# Side-chain replacements in a nanobody against SR1P

A phenylalanine on a β-strand is the landmark of this site on SR1P, the GapA-binding peptide from Bacillales. Nearby, another strand offers backbone hydrogen bonds and a mix of small hydrophobic and charged side chains. All structures and outcomes below are model predictions, so experiments might show something different.

Target sequence: MAKHDNVTSIQALQTWKAIPEQHREKLVRNVFCGKCGGAVEIVDYSIKKEKHGLLLRGKCRTCSGPVARVVENE

Starting nanobody: QLQLVESGGGLVQAGGSMRLSCAASGSLRYYYDGWHRQAPGKQRELVAAILYEGTYYDDSVKGRFTISRDNTKNTVYLQMNSLKVEDTAVYYCARVDLLYPNRWYWGQGTQVTVSS

The two are predicted to dock like this:
Amino acid sequence: MAKHDNVTSIQALQTWKAIPEQHREKLVRNVFCGKCGGAVEIVDYSIKKEKHGLLLRGKCRTCSGPVARVVENE
Amino acid sequence: QLQLVESGGGLVQAGGSMRLSCAASGSLRYYYDGWHRQAPGKQRELVAAILYEGTYYDDSVKGRFTISRDNTKNTVYLQMNSLKVEDTAVYYCARVDLLYPNRWYWGQGTQVTVSS
Repeated sequence: MAKHDNVTSIQALQTWKAIPEQHREKLVRNVFCGKCGGAVEIVDYSIKKEKHGLLLRGKCRTCSGPVARVVENE
Repeated sequence: QLQLVESGGGLVQAGGSMRLSCAASGSLRYYYDGWHRQAPGKQRELVAAILYEGTYYDDSVKGRFTISRDNTKNTVYLQMNSLKVEDTAVYYCARVDLLYPNRWYWGQGTQVTVSS
């Protein structure tokens, strides 16, 4: 069975929500899209806890291509 | 500072194969690797990418090109098979810091010329 871990855990969501809303807005609008060749807004994203932060995975708002970003916890 | 150096380009007959290499100096904890190309008079376009998880291929190269990475050599490859004249372009590798996506790095490019 092939399973893609796209589900946002409670811990990941709590960590994400601890970031001030204005900062979260900047982070989601600063995601590289290879198809667009620059920074785009990520939409329809999941949040996964990583060793050093959060991994956001979703789609480019402009072209719907796959994009990702990591937000470091410290 | 991260540096990317492409190699492997050149002249090849249509139907032939070629492998491009992109050697990276320096390291990033989380990153995206991609190959882009720019034909004369056209905009640079993404050809293939290794995202943090998974791969992407442009429809024009799907089934013919394969992107791969050798982490022990910090090198990214683009294997190009069944080459067409339309594949003629300068090929650039790119690496994007997923922690700081405003920080992306490009190589200087390598010319691929496909003759009929």

Numbering is sequential along each chain and follows no antibody scheme. Each variant is built on and compared with the best design so far, called the reference.

## Y100P

Binder Y100, in CDR3, only grazes target R69. With proline there, predicted binding is weaker, and the complex has no reliable pose. Proline restricts the backbone and removes its NH, which may not suit the starting loop.

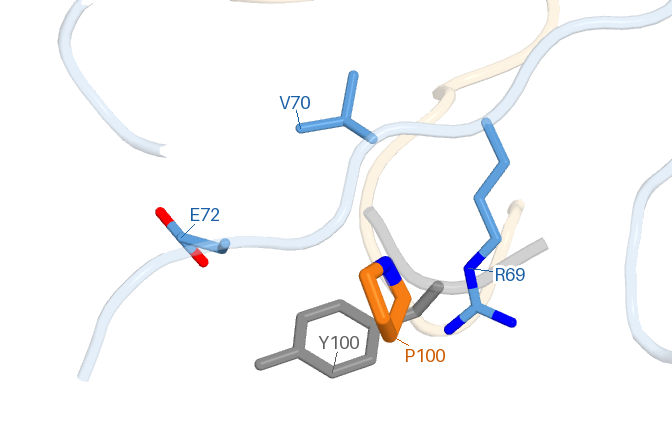
Y100P beside target R69, V70 and E72, with the old side chain gray, the new one orange and target residues blue. These views use one predicted model apiece and draw its polar contacts as dashes; a bond that most other predictions lack is treated as absent in the text.

## L98I

L98 in CDR3 rests against target V70, and their backbones share a hydrogen bond. Isoleucine makes predicted binding much weaker and leaves the nanobody's placement uncertain. Moving the side-chain branch next to the backbone may disturb the fit along the target strand.

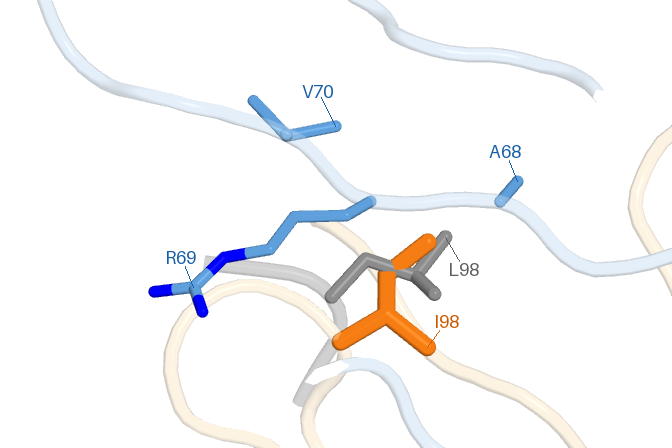
L98I with target A68, R69 and V70.

## W104A

The CDR3 tryptophan lies against target F32. Predicted binding is far weaker with alanine, and no dependable pose emerges. A lone methyl group probably covers too little of the phenyl ring.

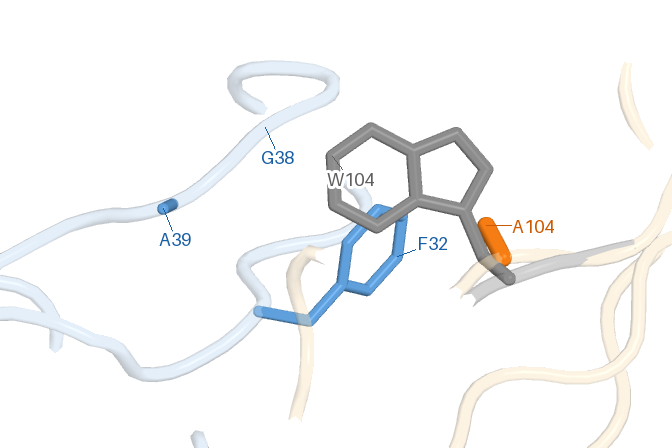
W104A laid onto the reference pose, with target F32, G38 and A39.

## P101S

Binder P101, also in CDR3, nestles among target N30, V31, F32 and R69. Serine gives weaker predicted binding. There is no trustworthy structure to inspect, but a flexible, polar residue plausibly sacrifices both the ring's packing and its hold on the loop.

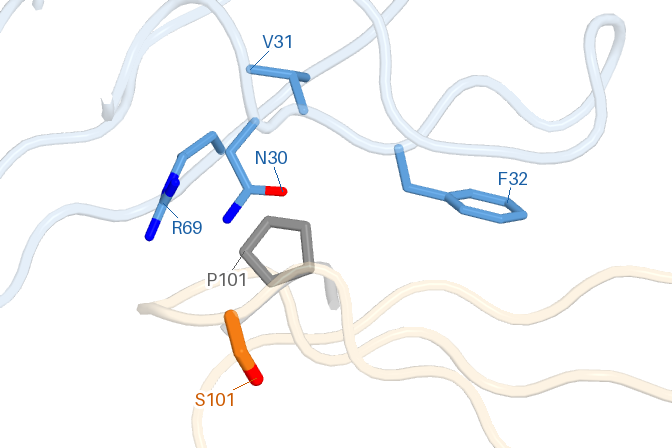
P101S laid onto the reference pose, with target N30, V31, F32 and R69.

## W104G

This replacement removes the whole side chain that binder W104 sets against target F32. Predicted binding is weaker, though the drop is smaller than with alanine. The pose is unresolved. Lost cover for F32 is a likely cause, but it does not explain why glycine costs less.

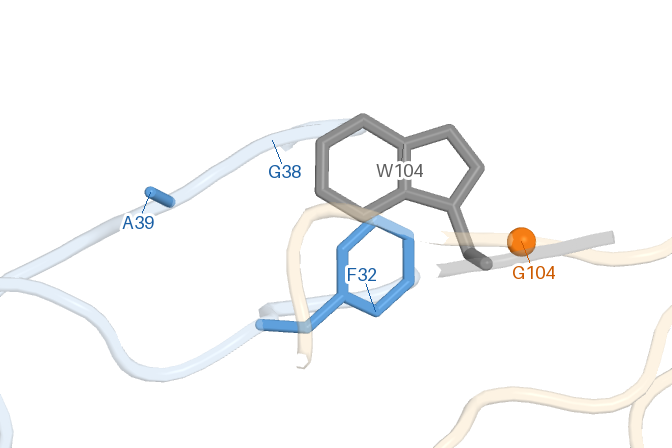
W104G with target F32, G38 and A39.

## L99R

L99 in CDR3 touches target V70 and E72, while its backbone hydrogen-bonds to target R69. Arginine makes predicted binding stronger, and this variant becomes the reference.

R99 keeps those contacts and adds a salt bridge to E72. Arginine probably suits the spot because its aliphatic stem still packs while its charged tip meets the carboxylate. Elsewhere, binder Y32, L51 and W104 gain contacts with target G34, V67 and G37, respectively.

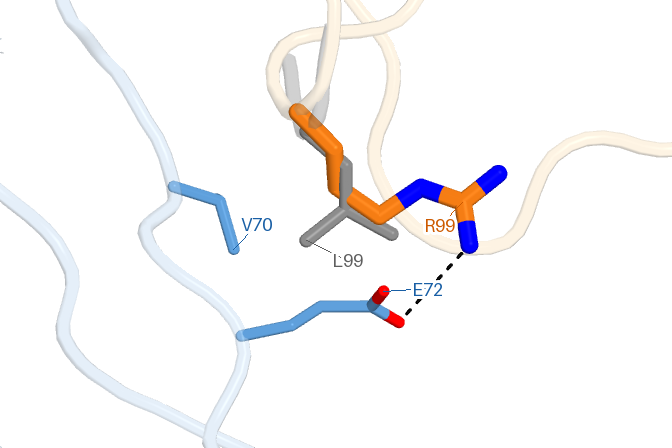
L99R with target V70 and E72.

## R29L + N102P

R29 in CDR1 lies against target H52 and forms a salt bridge with target E72. N102 in CDR3 just brushes target N30 and A39. Together, the replacements leave predicted binding much weaker, without a credible pose. Losing the charge pair or placing a proline directly after binder P101 could each be responsible.

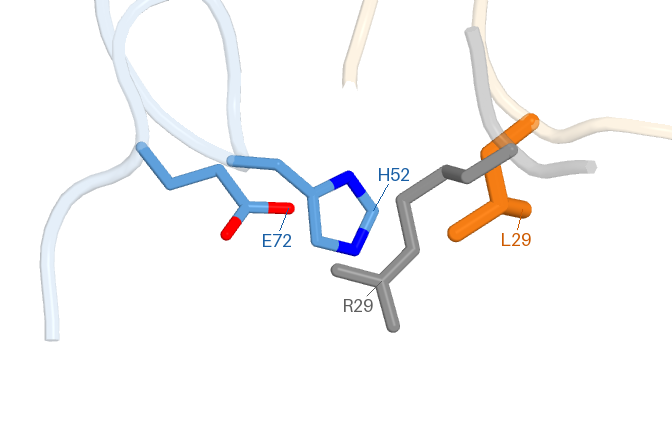
R29L with target H52 and E72.

## L51G

L51 in CDR2 covers the hydrophobic stretch of target P66, V67 and A68. Predicted binding is far weaker with glycine, and the nanobody cannot be placed reliably. Removing the side chain likely leaves a gap at the interface and loosens CDR2.

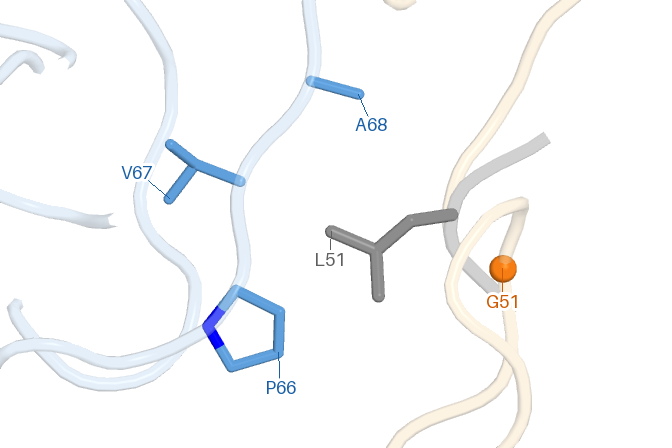
L51G with target P66, V67 and A68.

## Y30W + L98D

Y30 in CDR1 touches target H52 and V70. Binder L98 now contacts target A68 as well as V70, where it keeps its backbone hydrogen bond. The pair gives much weaker predicted binding and no settled pose. Burying aspartate against nonpolar residues is a plausible cause, although the bulkier tryptophan may contribute.

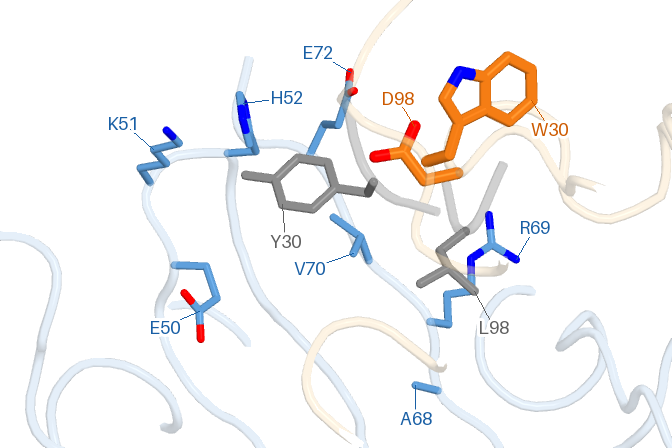
Y30W + L98D with target residues including H52, A68, R69 and V70.

## L98I with R99 present

Binder L98, against target A68 and V70, is changed to isoleucine in the reference that carries R99. Predicted binding comes out weaker.

I98 keeps the backbone hydrogen bond and touches target A68, R69 and V70, so the local contacts do not explain the result. Farther away, binder H36 loses contact with target G34, and binder E53 loses its salt bridge to target K48, though it also escapes the like charge of target E50. The β-branched residue may subtly change how the nanobody sits.

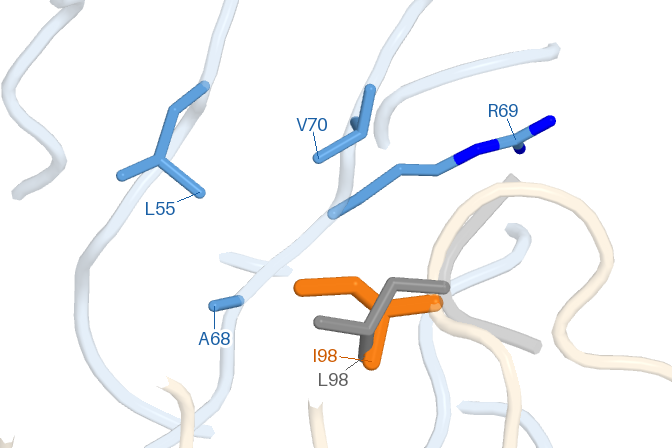
L98I with target L55, A68, R69 and V70.

## W104P

In the reference, binder W104 contacts target F32 and G37. Proline yields stronger predicted binding and is carried forward with R99.

P104 still meets F32, and binder N102 gains a hydrogen bond to target N30. A large aromatic side chain is evidently not required here. Unlike alanine or glycine, proline may supply enough nonpolar surface while also holding the loop in a useful shape.

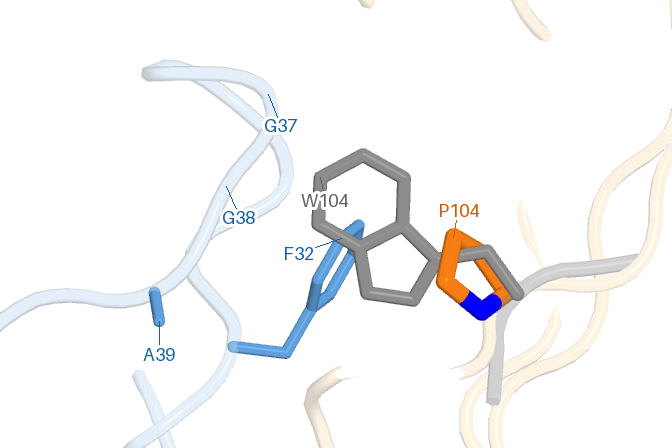
W104P with target F32, G37, G38 and A39.

## P101H

Histidine replaces the CDR3 proline that sits among target N30, V31, F32 and R69. Predicted binding becomes far weaker.

H101 makes only a glancing contact with N30. Binder Y32 loses target F32 and G34, and binder Y52 loses a hydrogen bond to target E50. New contacts from binder Y30, Y100 and N102 apparently do not compensate. Taken with serine, this suggests that the loop depends on proline's compact, constrained shape.

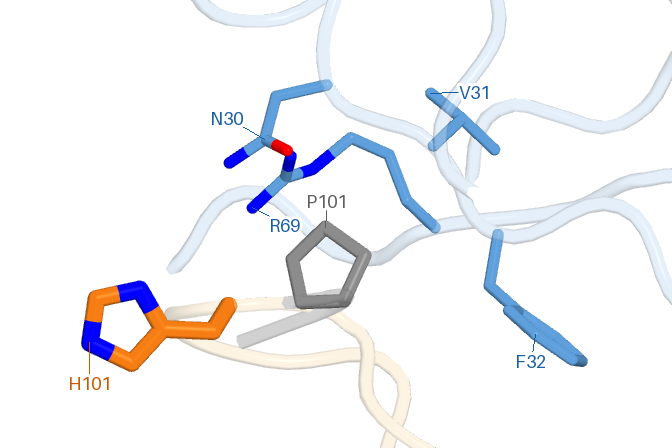
P101H with target N30, V31, F32 and R69.

## Y32M + R99L

Binder Y32, in CDR1, touches target F32 and G34, while binder R99 contacts target R69, V70 and E72. With both replaced, predicted binding is weaker.

M32 contacts target P66 instead. L99 still touches V70 and E72 but lacks the salt bridge and the backbone hydrogen bond to R69. Given the earlier L99R result, losing arginine is the likelier cause, though the methionine's effect is not isolated.

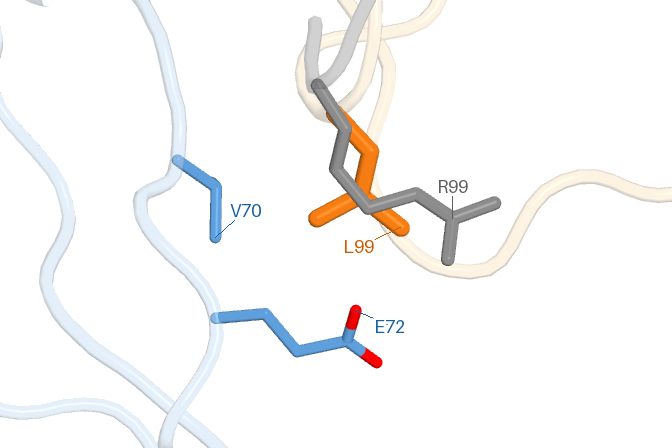
R99L with target V70 and E72.

## Y32M + Y100P

Binder Y32 lies against target F32 and G34, whereas binder Y100 has no persistent partner. This combination makes predicted binding stronger, and both replacements join the reference.

The pose shifts. M32 only skims target P66, V67 and A68, and P100 rests against target E72. Binder Y30, L46 and L51 gain contacts with target E50, P66 and R57, respectively, while some earlier contacts disappear, including the hydrogen bond from binder Y52 to target E50.

The benefit may come from this reseating, and neither replacement can take the credit alone. Y100P by itself weakens predicted binding in the starting design, so its effect seems to depend on the surrounding sequence.

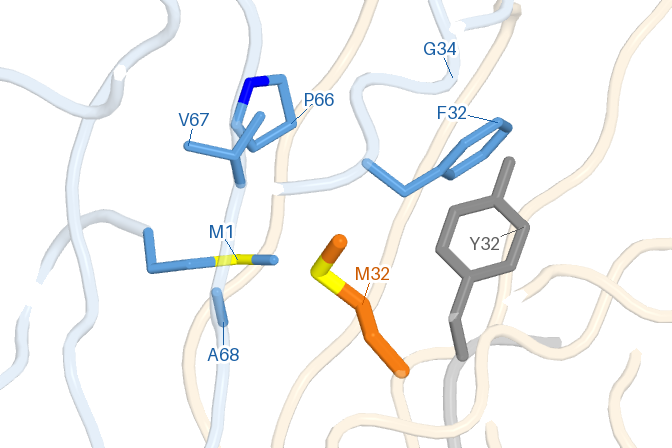
Y32M with target residues including F32, G34, P66, V67 and A68.

## R29Y

In the shifted pose, binder R29 lies against target H52 and hydrogen-bonds to it. Tyrosine leaves predicted binding about the same, so R29 stays. Y29 preserves the packing, and binder Y30 gains a hydrogen bond to the backbone of target K51, perhaps offsetting the one lost.

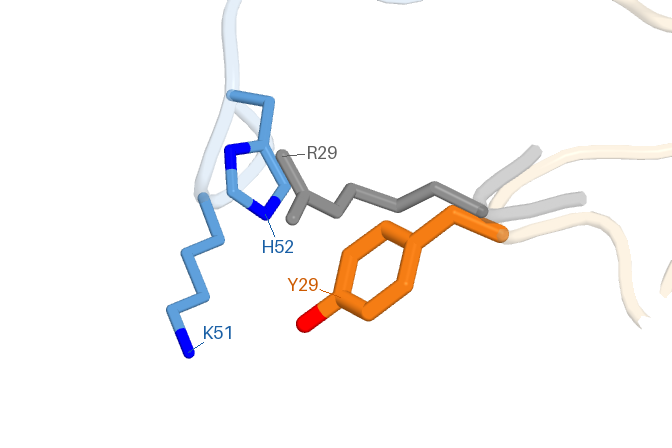
R29Y with target K51 and H52.

## T55V

T55 in CDR2 makes no lasting contact with the target. Predicted binding is essentially unchanged with valine, and threonine is retained. V55 does not engage the target either, which probably explains why a residue of similar shape is tolerated.

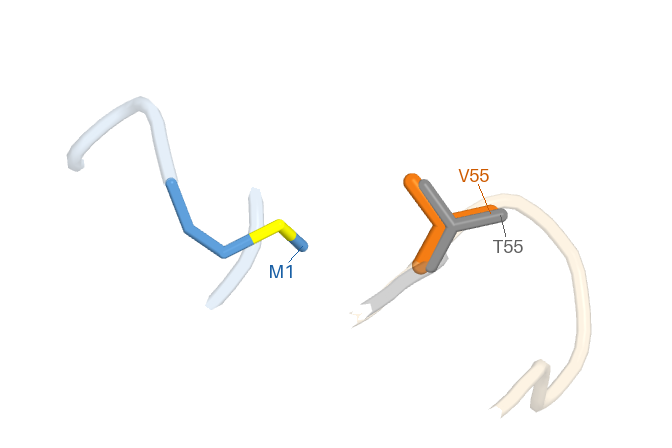
T55V with target M1.

## T55I + P104V

Binder T55 has no regular target partner, and binder P104 sits against target F32. Replacing both makes predicted binding much weaker.

I55 remains unengaged and V104 still touches F32. However, binder R99 loses its salt bridge to target E72, binder P100 leaves that same residue, and binder N102 loses a hydrogen bond to the F32 backbone. These CDR3 losses suggest that P104 organizes the loop, although a contribution from T55I cannot be excluded.

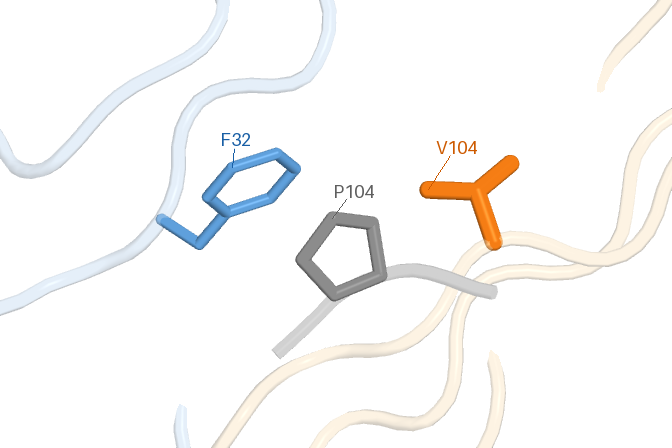
P104V with target F32.

## Y32M + L99R + Y100P + W104P

The best design of the series carries these four replacements. Its predicted binding is far stronger than that of the start, and its interface is modelled with confidence.

Final sequence: QLQLVESGGGLVQAGGSMRLSCAASGSLRYYMDGWHRQAPGKQRELVAAILYEGTYYDDSVKGRFTISRDNTKNTVYLQMNSLKVEDTAVYYCARVDLRPPNRPYWGQGTQVTVSS

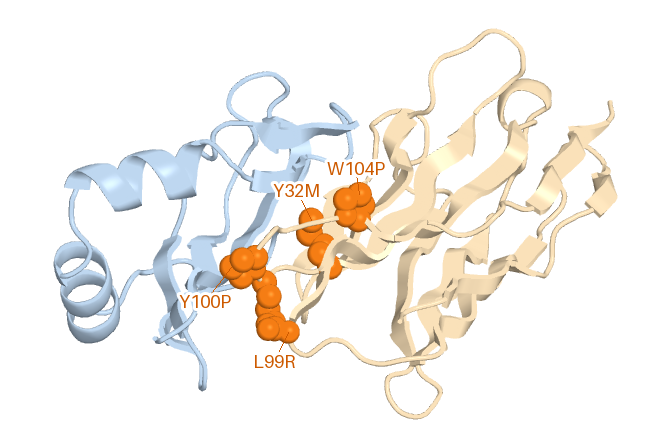
The final complex, with the target pale blue, the binder pale orange and the side chains that differ from the start as orange spheres.

## What the predictions favor on SR1P

The predictions favor a constrained CDR3 running along the target's A68–V70 strand. Binder position 98 wants leucine, which combines nonpolar packing with a backbone hydrogen bond to target V70, and position 99 wants arginine to pair with target E72. Binder V96 and P104 cover target F32, while binder N102 hydrogen-bonds to its backbone. Proline is also preferred at 101, possibly for loop shape, since it is not a main contact in the final pose. Proline at 100 is supported only alongside M32, R99 and P104.

Outside CDR3, binder L51 appears to need its side chain for packing, and it ends up against target R57. Binder Y30 and either arginine or tyrosine at 29 cover target H52.

The replacements to avoid are isoleucine and probably aspartate at 98, glycine at 51, serine or histidine at 101, and alanine, glycine or probably valine at 104. Keeping a local contact is not enough if the replacement unsettles the rest of the modelled interface.